Side-chain swaps in a minibinder against a DUF2849 domain

The chosen site on this DUF2849 domain-containing protein from Hyphomicrobiales posed a problem of mixed chemistry. Its arginines lay among leucine, isoleucine and proline side chains, so a binder had to cover nonpolar surface without stranding positive charges away from water or a polar partner.

Target sequence: MSGKRQDLQVVTANRLKDGAVVWLGAGGQWFDNINAAKVFAPEKVAEGLADAADAVSRQEIVGPDAIAVTQAGGEIVPVRLRERIRAQGPSIRPKVGRPITLFEDAA

Starting binder, 76 residues: PSEEEVIKKFKELNKKLNEAERKFDNGEYDETEKILKEIYKEARPYKKSARKFPPALLSLGLFSAFMQIIKWYDNQ

In silico complex, binder last:
């Protein structure tokens, strides 16, 4: 976290009531689609983390974290494998520069 | 299995996920895939039990990636 000054970031968490993976979007709302996430420059991510802390205090979410992402083709793609799995399942193999499906033979 | 047994298993699987992540970062995608399939096989029997304890597992950060792995491979 603290060493990644150049990374675009989003804030992710799990919704307390049902365990869903969620991402912080505009207006302090939480969405279950990473492509709805608000993308922060590194110097702005503290604003998102403050919104997340408020949501934790209201018992809406647990485990907020700022994660590094890239943007490609209108999609937000996490850098870390763990977060790619949380967002889209274990689809990890690059195909012409984009991971679409895990192991290129998944549907 | 008890809550303690489920948490212990998922902590163990988290170590495997960390290894998969290192392989992925190094571009070793065949080995990454192998480890993820191993994680699926070990986690799959705990699918129902893990749903009984989501607040505890979510609080520890151990859970949601494994449930996505299970969901994905179940739908293959």
């Amino acid at each position: 976290m603290s060493g990644k000054r150049q990374d675009l970031q989003v804030v992710t968490a799990n919704r307390l009531k049902d365990g869903a993976v969620v991402w912080l979007g505009a207006g302090g709302q939480w969405f279950d689609n990473i492509n709805a996430a608000k993308v922060f420059a590194p110097e702005k991510v503290a604003e998102g983390l403050a919104d997340a802390a408020d949501a934790v205090s209201r018992q809406e979410i647990v485990g907020p974290d700022a994660i590094a992402v890239t943007q490609a083709g209108g999609e937000i793609v996490p850098v870390r494998l763990r977060e790619r799995i949380r967002a889209q399942g274990p689809s990890i193999r690059p195909k012409v520069g984009r991971p679409i499906t895990l192991f290129e033979d998944a549907a | 299995p008890s809550e303690e047994e489920v948490i212990k298993k998922f902590k163990e699987l988290n170590k495997k996920l960390n290894e998969a992540e290192r392989k992925f970062d190094n571009g070793e995608y065949d080995e990454t895939e192998k480890i993820l399939k191993e994680i699926y096989k070990e986690a799959r029997p705990y699918k129902k039990s893990a749903r009984k304890f989501p607040p505890a597992l979510l609080s520890l950060g151990l859970f949601s990636a494994f449930m996505q792995i299970i969901k994905w491979y179940d739908n293959q």

All structures and outcomes here came from computational prediction, and none was verified by experiment. Each mutant was made from the best design so far, called the parent, and its swaps were kept only if it was predicted to bind better. Every swap was in the binder.

Mutant 1. With F24N and E33L, predicted binding to the target appeared diminished. The binder's Phe24, in helix 1, had rested against target Leu81, Arg84 and Ile92, whereas asparagine offered only a hydrogen bond to Arg84. In helix 2, Leu33 touched target Leu102 but could not keep glutamate's salt bridge to target Arg93. Lost nonpolar cover was a plausible cause, though the two swaps were not separated.

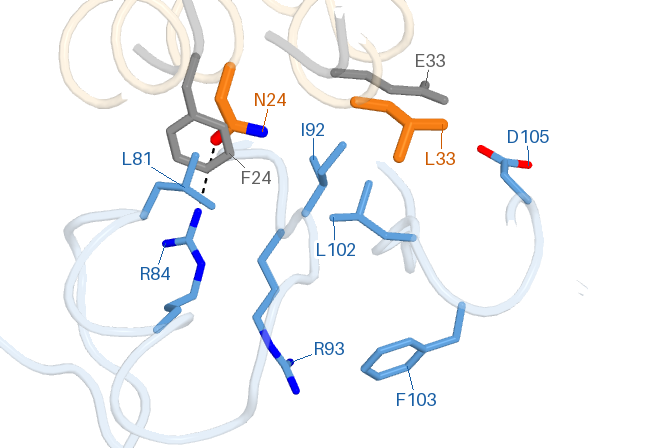
F24N and E33L near target Leu81, Arg84, Ile92 and Arg93, with old side chains gray, new ones orange and target residues blue. Throughout, dashed lines are the polar contacts of just the one model drawn; the description keeps to bonds found in a majority of the models.

Mutant 2. The E33R and K37L mutant was predicted to be neither stronger nor weaker than the parent. The binder's Arg33 left target Arg93 for a salt bridge with target Asp105 and contact with Leu102, while position 37 stayed clear of the interface. Binder Asp30 also lost its bridge to Arg93, which suggested that these charge pairs were replaceable.

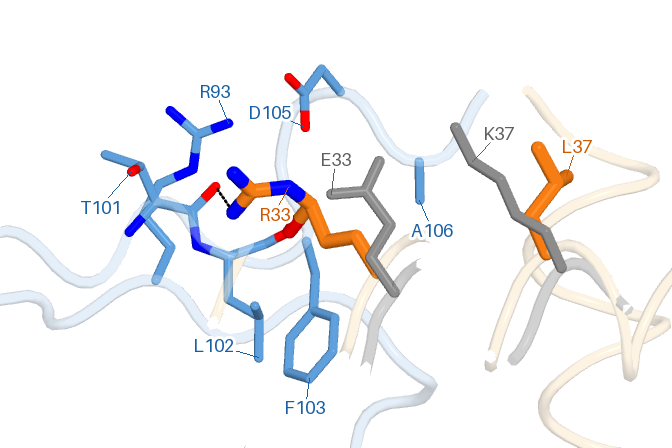
E33R and K37L with target Arg93, Leu102 and Asp105.

Mutant 3. If tested, N18W, L36M and Y73V together would be expected to fall far behind the parent. In binder helix 1, Trp18 leaned against target Arg80, giving up asparagine's hydrogen bond to Arg82. Met36 kept target Ile85 but traded Ile92 for Leu102, and the short Val73 no longer reached target Pro90. The binder shifted and lost both bridges to Arg93, leaving no single swap to blame.

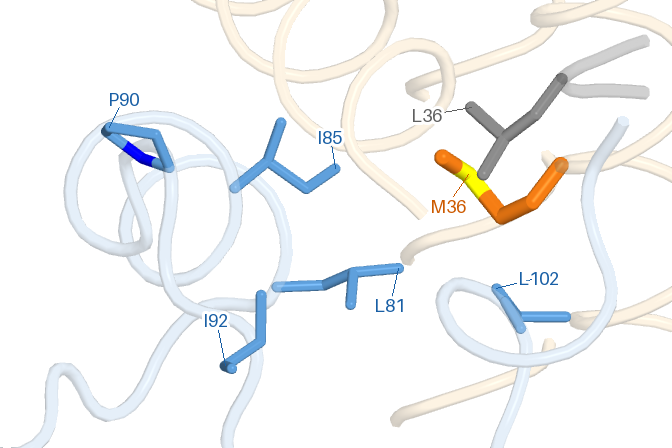
L36M among target Leu81, Ile85, Ile92 and Leu102.

Mutant 4. In the presence of E33T and S64V, modelled binding looked weaker. The binder's Thr33 only grazed target Ile92 and made no bridge to Arg93. In the loop before helix 4, Ser64 had hydrogen-bonded to target Arg86; valine, lacking a hydroxyl, merely brushed that residue, Asn14 and Val21. Two polar interactions thus went with little in return, a likely source of the decline.

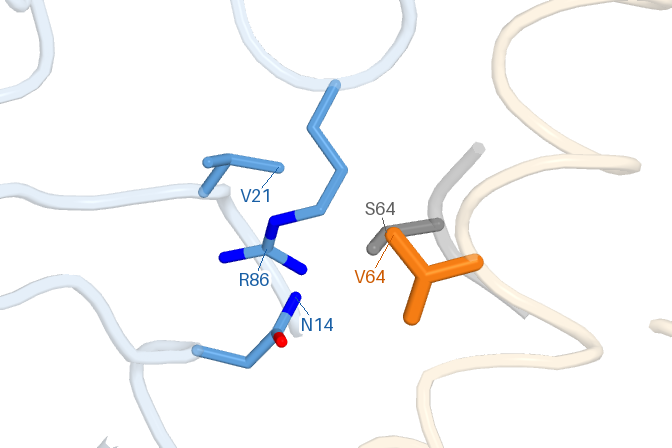
S64V beside target Asn14, Val21 and Arg86.

Mutant 5. Built from the same parent, the N18H and I69E mutant was by far the weaker binder in prediction. The model could not place it reliably, so its contacts were unknown. The binder's Asn18 had hydrogen-bonded to target Arg82, and Ile69, in helix 4, had covered target Ile85 and Pro90. Burying a carboxylate there would probably be costly, although the histidine may also have contributed.

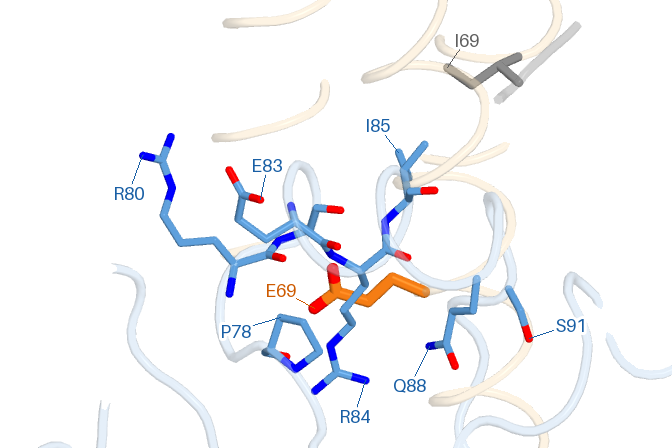
I69E, with the mutant laid onto the parent's pose, near target Leu81, Arg84, Ile85 and Gln88.

Mutant 6. The pair A20I and S64Q was predicted to finish well behind the parent. The binder's Ile20 pressed against target Leu81, which alanine had hardly reached. Gln64 hydrogen-bonded to target Asn14 and lay along Arg86, but lost serine's hydrogen bond to that arginine. These contacts did not explain so large a drop, though the longer glutamine may have fitted the loop poorly.

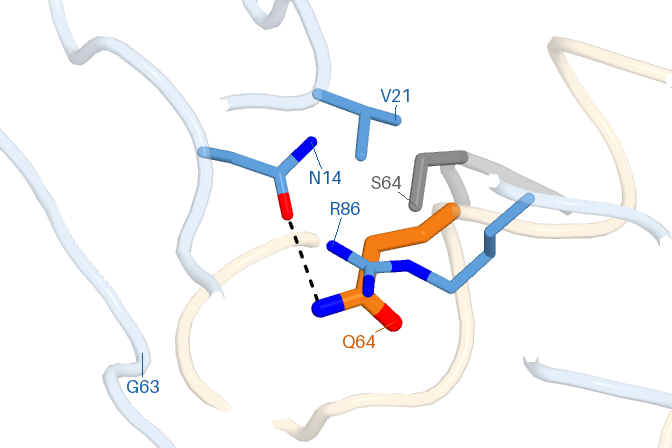
S64Q with target Asn14, Val21, Gly63 and Arg86.

Mutant 7. With P54R and L58F, both in helix 3, predicted binding appeared enhanced. The binder's Pro54 had made no lasting contact, but arginine reached target Asp18 and hydrogen-bonded to its backbone. Phe58 met the same target residues as leucine had: Asn14, Gly19 and Val62. The added grip on the target's loop was the likelier explanation, though neither swap was tried alone. This mutant became the parent.

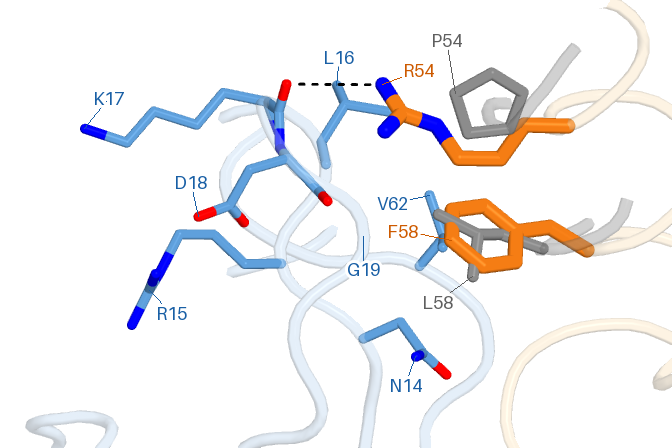
L58F and P54R against target Asn14, Asp18, Gly19 and Val62.

Mutant 8. The E21D, F24Y and D30H mutant was computed to bind more weakly than its parent. The binder's Asp21 kept the salt bridge to target Arg80 and hydrogen-bonded to the backbone of Leu81. Tyr24 retained the ring's nonpolar contacts and added hydrogen bonds to target Arg84 and the Arg93 backbone, while position 30 had no stable partner before or after. Elsewhere, binder Glu33 lost target Arg93 and Gln68 lost Ile85. Extra hydrogen bonds had not guaranteed a better prediction.

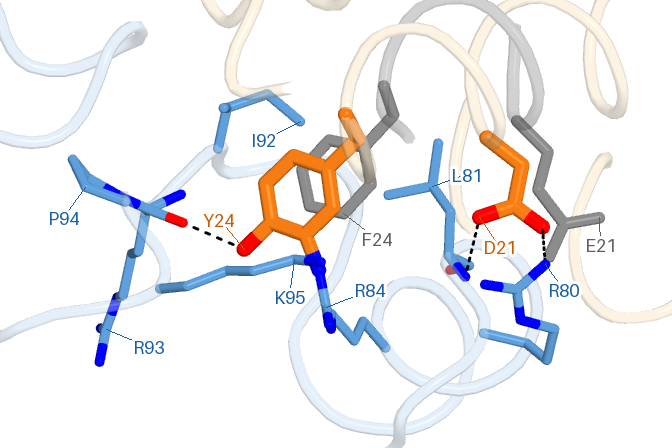
F24Y and E21D near target Arg80, Leu81, Arg84, Ile92 and Arg93.

Mutant 9. In a test, L17W with Q68I would be expected to trail the parent badly. No trustworthy binding arrangement emerged. The binder's Leu17 had lain against target Arg82, and Gln68, in helix 4, had touched Ile85 and Arg86 while hydrogen-bonding to the latter's backbone. Tryptophan may have been too bulky, or isoleucine too nonpolar for a place beside an arginine.

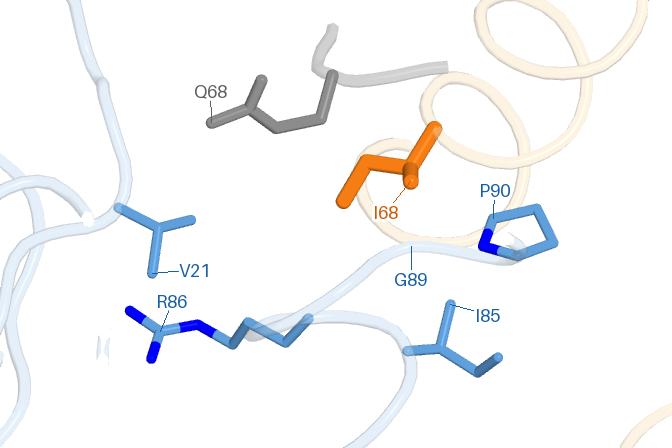
Q68I with target Val21, Ile85 and Arg86.

Mutant 10. In the presence of A20L and L36F, modelled binding seemed essentially unchanged. The binder's Leu20 made fuller contact with target Leu81 than alanine had, and Phe36 spread over target Leu81, Ile85 and Pro90 in place of leucine's contact with Ile92. Binder Glu33 lost its bridge to target Arg93. This patch apparently accepted larger nonpolar groups without any net reward.

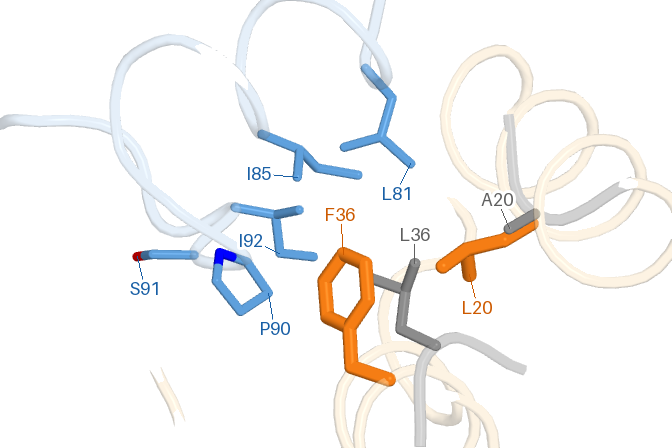
L36F and A20L around target Leu81, Ile85, Pro90 and Ile92.

Mutant 11. The D25K, G61W and W72Q mutant was a much weaker predicted binder than the parent. Binder position 25 stayed out of contact. Gly61, in the loop, had just skimmed target Arg82, whereas tryptophan lay against Glu83 and Arg86. Gln72 kept target Pro90 but lost the old ring's contact with Ser91. The binder moved, perhaps to accommodate the loop's new bulk, and its Phe24 and Phe58 both lost contacts.

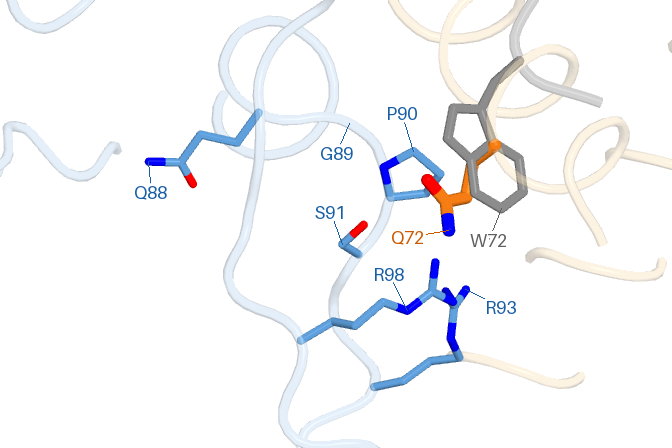
W72Q beside target Gly89, Pro90 and Ser91.

Mutant 12. Together, N14D and Q68E were predicted to come out ahead of the parent. In binder helix 1, Asp14 turned a hydrogen bond with target Arg82 into a salt bridge. Glu68 gave up the hydrogen bond to the target's Arg86 backbone, but stayed against Ile85 and Arg86 and also reached Val21. Both swaps added negative charge near arginines with little change in shape, which probably suited this positive surface. Both were carried forward in the new parent.

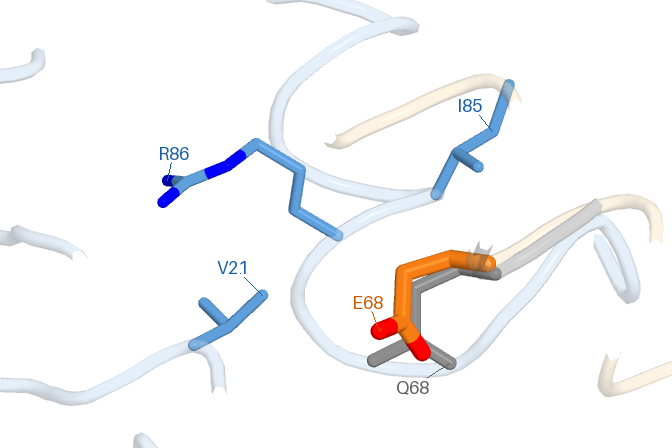
Q68E with target Val21, Ile85 and Arg86.

Mutant 13. With K47A and F63W, predicted binding appeared reduced. Binder position 47 touched nothing steadily in either form. In the loop, Phe63 had also lacked a partner, and tryptophan only brushed target Asn14 and Gly19. Binder Arg54 gained contacts with target Lys17 and Asp18, and Phe58 exchanged target Gly63 for Gly19. None of this clearly accounted for the decline.

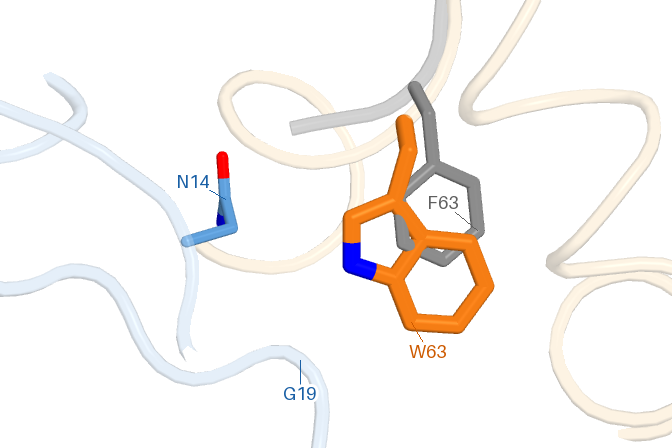
F63W near target Asn14 and Gly19.

Mutant 14. The F24H and D30Y mutant was modelled as far weaker than the parent. The binder's His24 still touched target Leu81 and Ile92 but lost Arg84, and Tyr30 abandoned the salt bridge that aspartate made with target Arg93 in this parent. Binder Glu21 also lost its hydrogen bond to the target's Leu81 backbone. Since mutant 2 had tolerated losing the Asp30 bridge, suspicion fell more on the smaller, more polar ring at position 24.

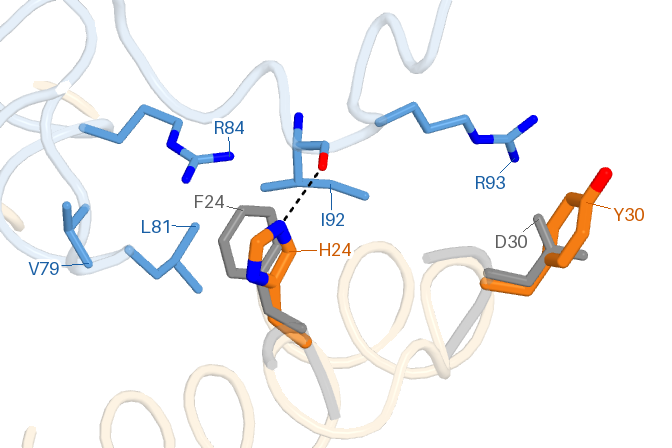
F24H and D30Y with target Leu81, Arg84, Ile92 and Arg93.

Mutant 15. If tested, F58L, F63W and A65P would be expected to outperform the parent. The binder's restored Leu58 met target Asn14, Gly19 and Val62, and Trp63 now settled against Gly19 and hydrogen-bonded to its backbone. Pro65 fitted against target Arg82 and Ile85, which alanine had only grazed. Given mutant 13, tryptophan's value may have depended on its neighbours, with leucine making room or proline stiffening the loop. All three swaps passed into the new parent.

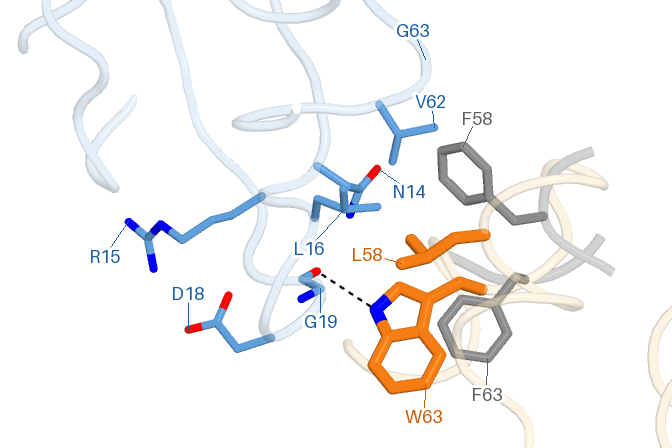
F58L and F63W against target Asn14, Asp18, Gly19 and Val62.

Mutant 16. In the presence of L17A and S64R, computed binding dropped sharply. The binder's Ala17 scarcely reached target Arg82, which leucine had covered. Ser64 had hydrogen-bonded to target Asn14 and Arg86; arginine instead formed salt bridges with target Asp65 and Glu83, but put its positive charge close to Arg86. Repulsion, crowding or the lost leucine contact may have outweighed the new bridges.

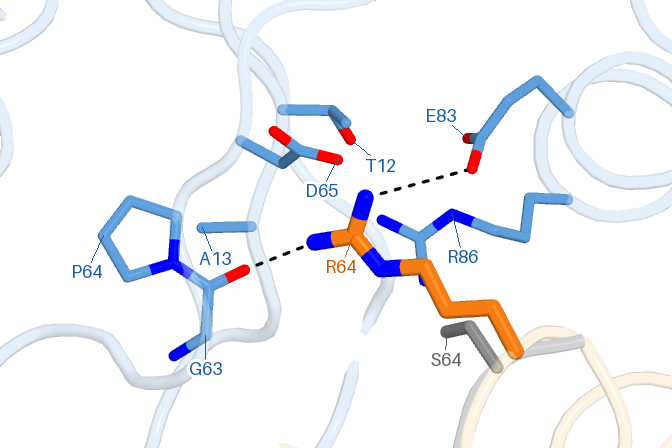
S64R, with the parent laid onto the new pose, near target Gly63, Asp65, Glu83 and Arg86.

Mutant 15 was therefore the best design overall. It differed from the start by N14D, P54R, F63W, A65P and Q68E, and was predicted to bind far better, through a confidently modelled interface.

Final binder: PSEEEVIKKFKELDKKLNEAERKFDNGEYDETEKILKEIYKEARPYKKSARKFRPALLSLGLWSPFMEIIKWYDNQ

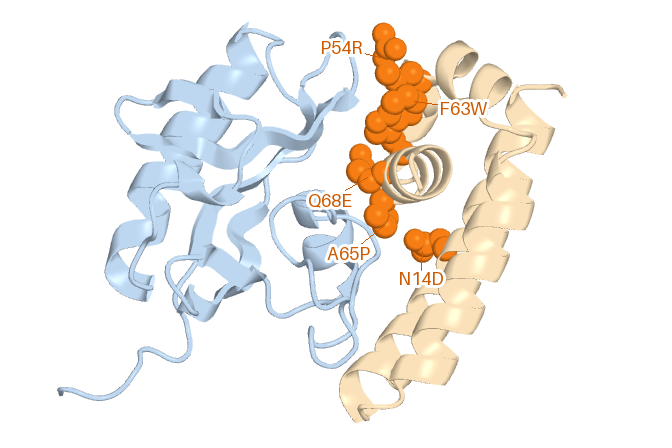
The whole final complex, with the target pale blue, the binder pale orange and the side chains that differ from the start as orange spheres.

The predictions favored nonpolar cover for target Leu81, Ile85, Pro90 and Ile92, supplied by binder Phe24, Leu36, Pro65, Ile69, Trp72 and Tyr73. Around that cover they favored acids near the target's arginines: binder Asp14 at Arg82, Glu21 at Arg80, and Glu68 in the neighbourhood of Arg86. Binder Leu17 and Asn18 gave Arg82 a nonpolar rest and a hydrogen bond, while the bridges from Asp30 and Glu33 to target Arg93 seemed more negotiable. Along target Lys17 to Gly19, the preferred arrangement used binder Arg54 and Trp63 as hydrogen-bond donors to the backbone, with Leu58 alongside and the small hydroxyl of Ser64 joining target Asn14 and Arg86.

Because swaps always came in groups, the cautions remained inferences. The predictions argued against more polar replacements for binder Phe24, anything larger than serine at position 64, charge at 69, bulk at 61, and changes to Leu17 or Asn18 or the rings at 72 and 73.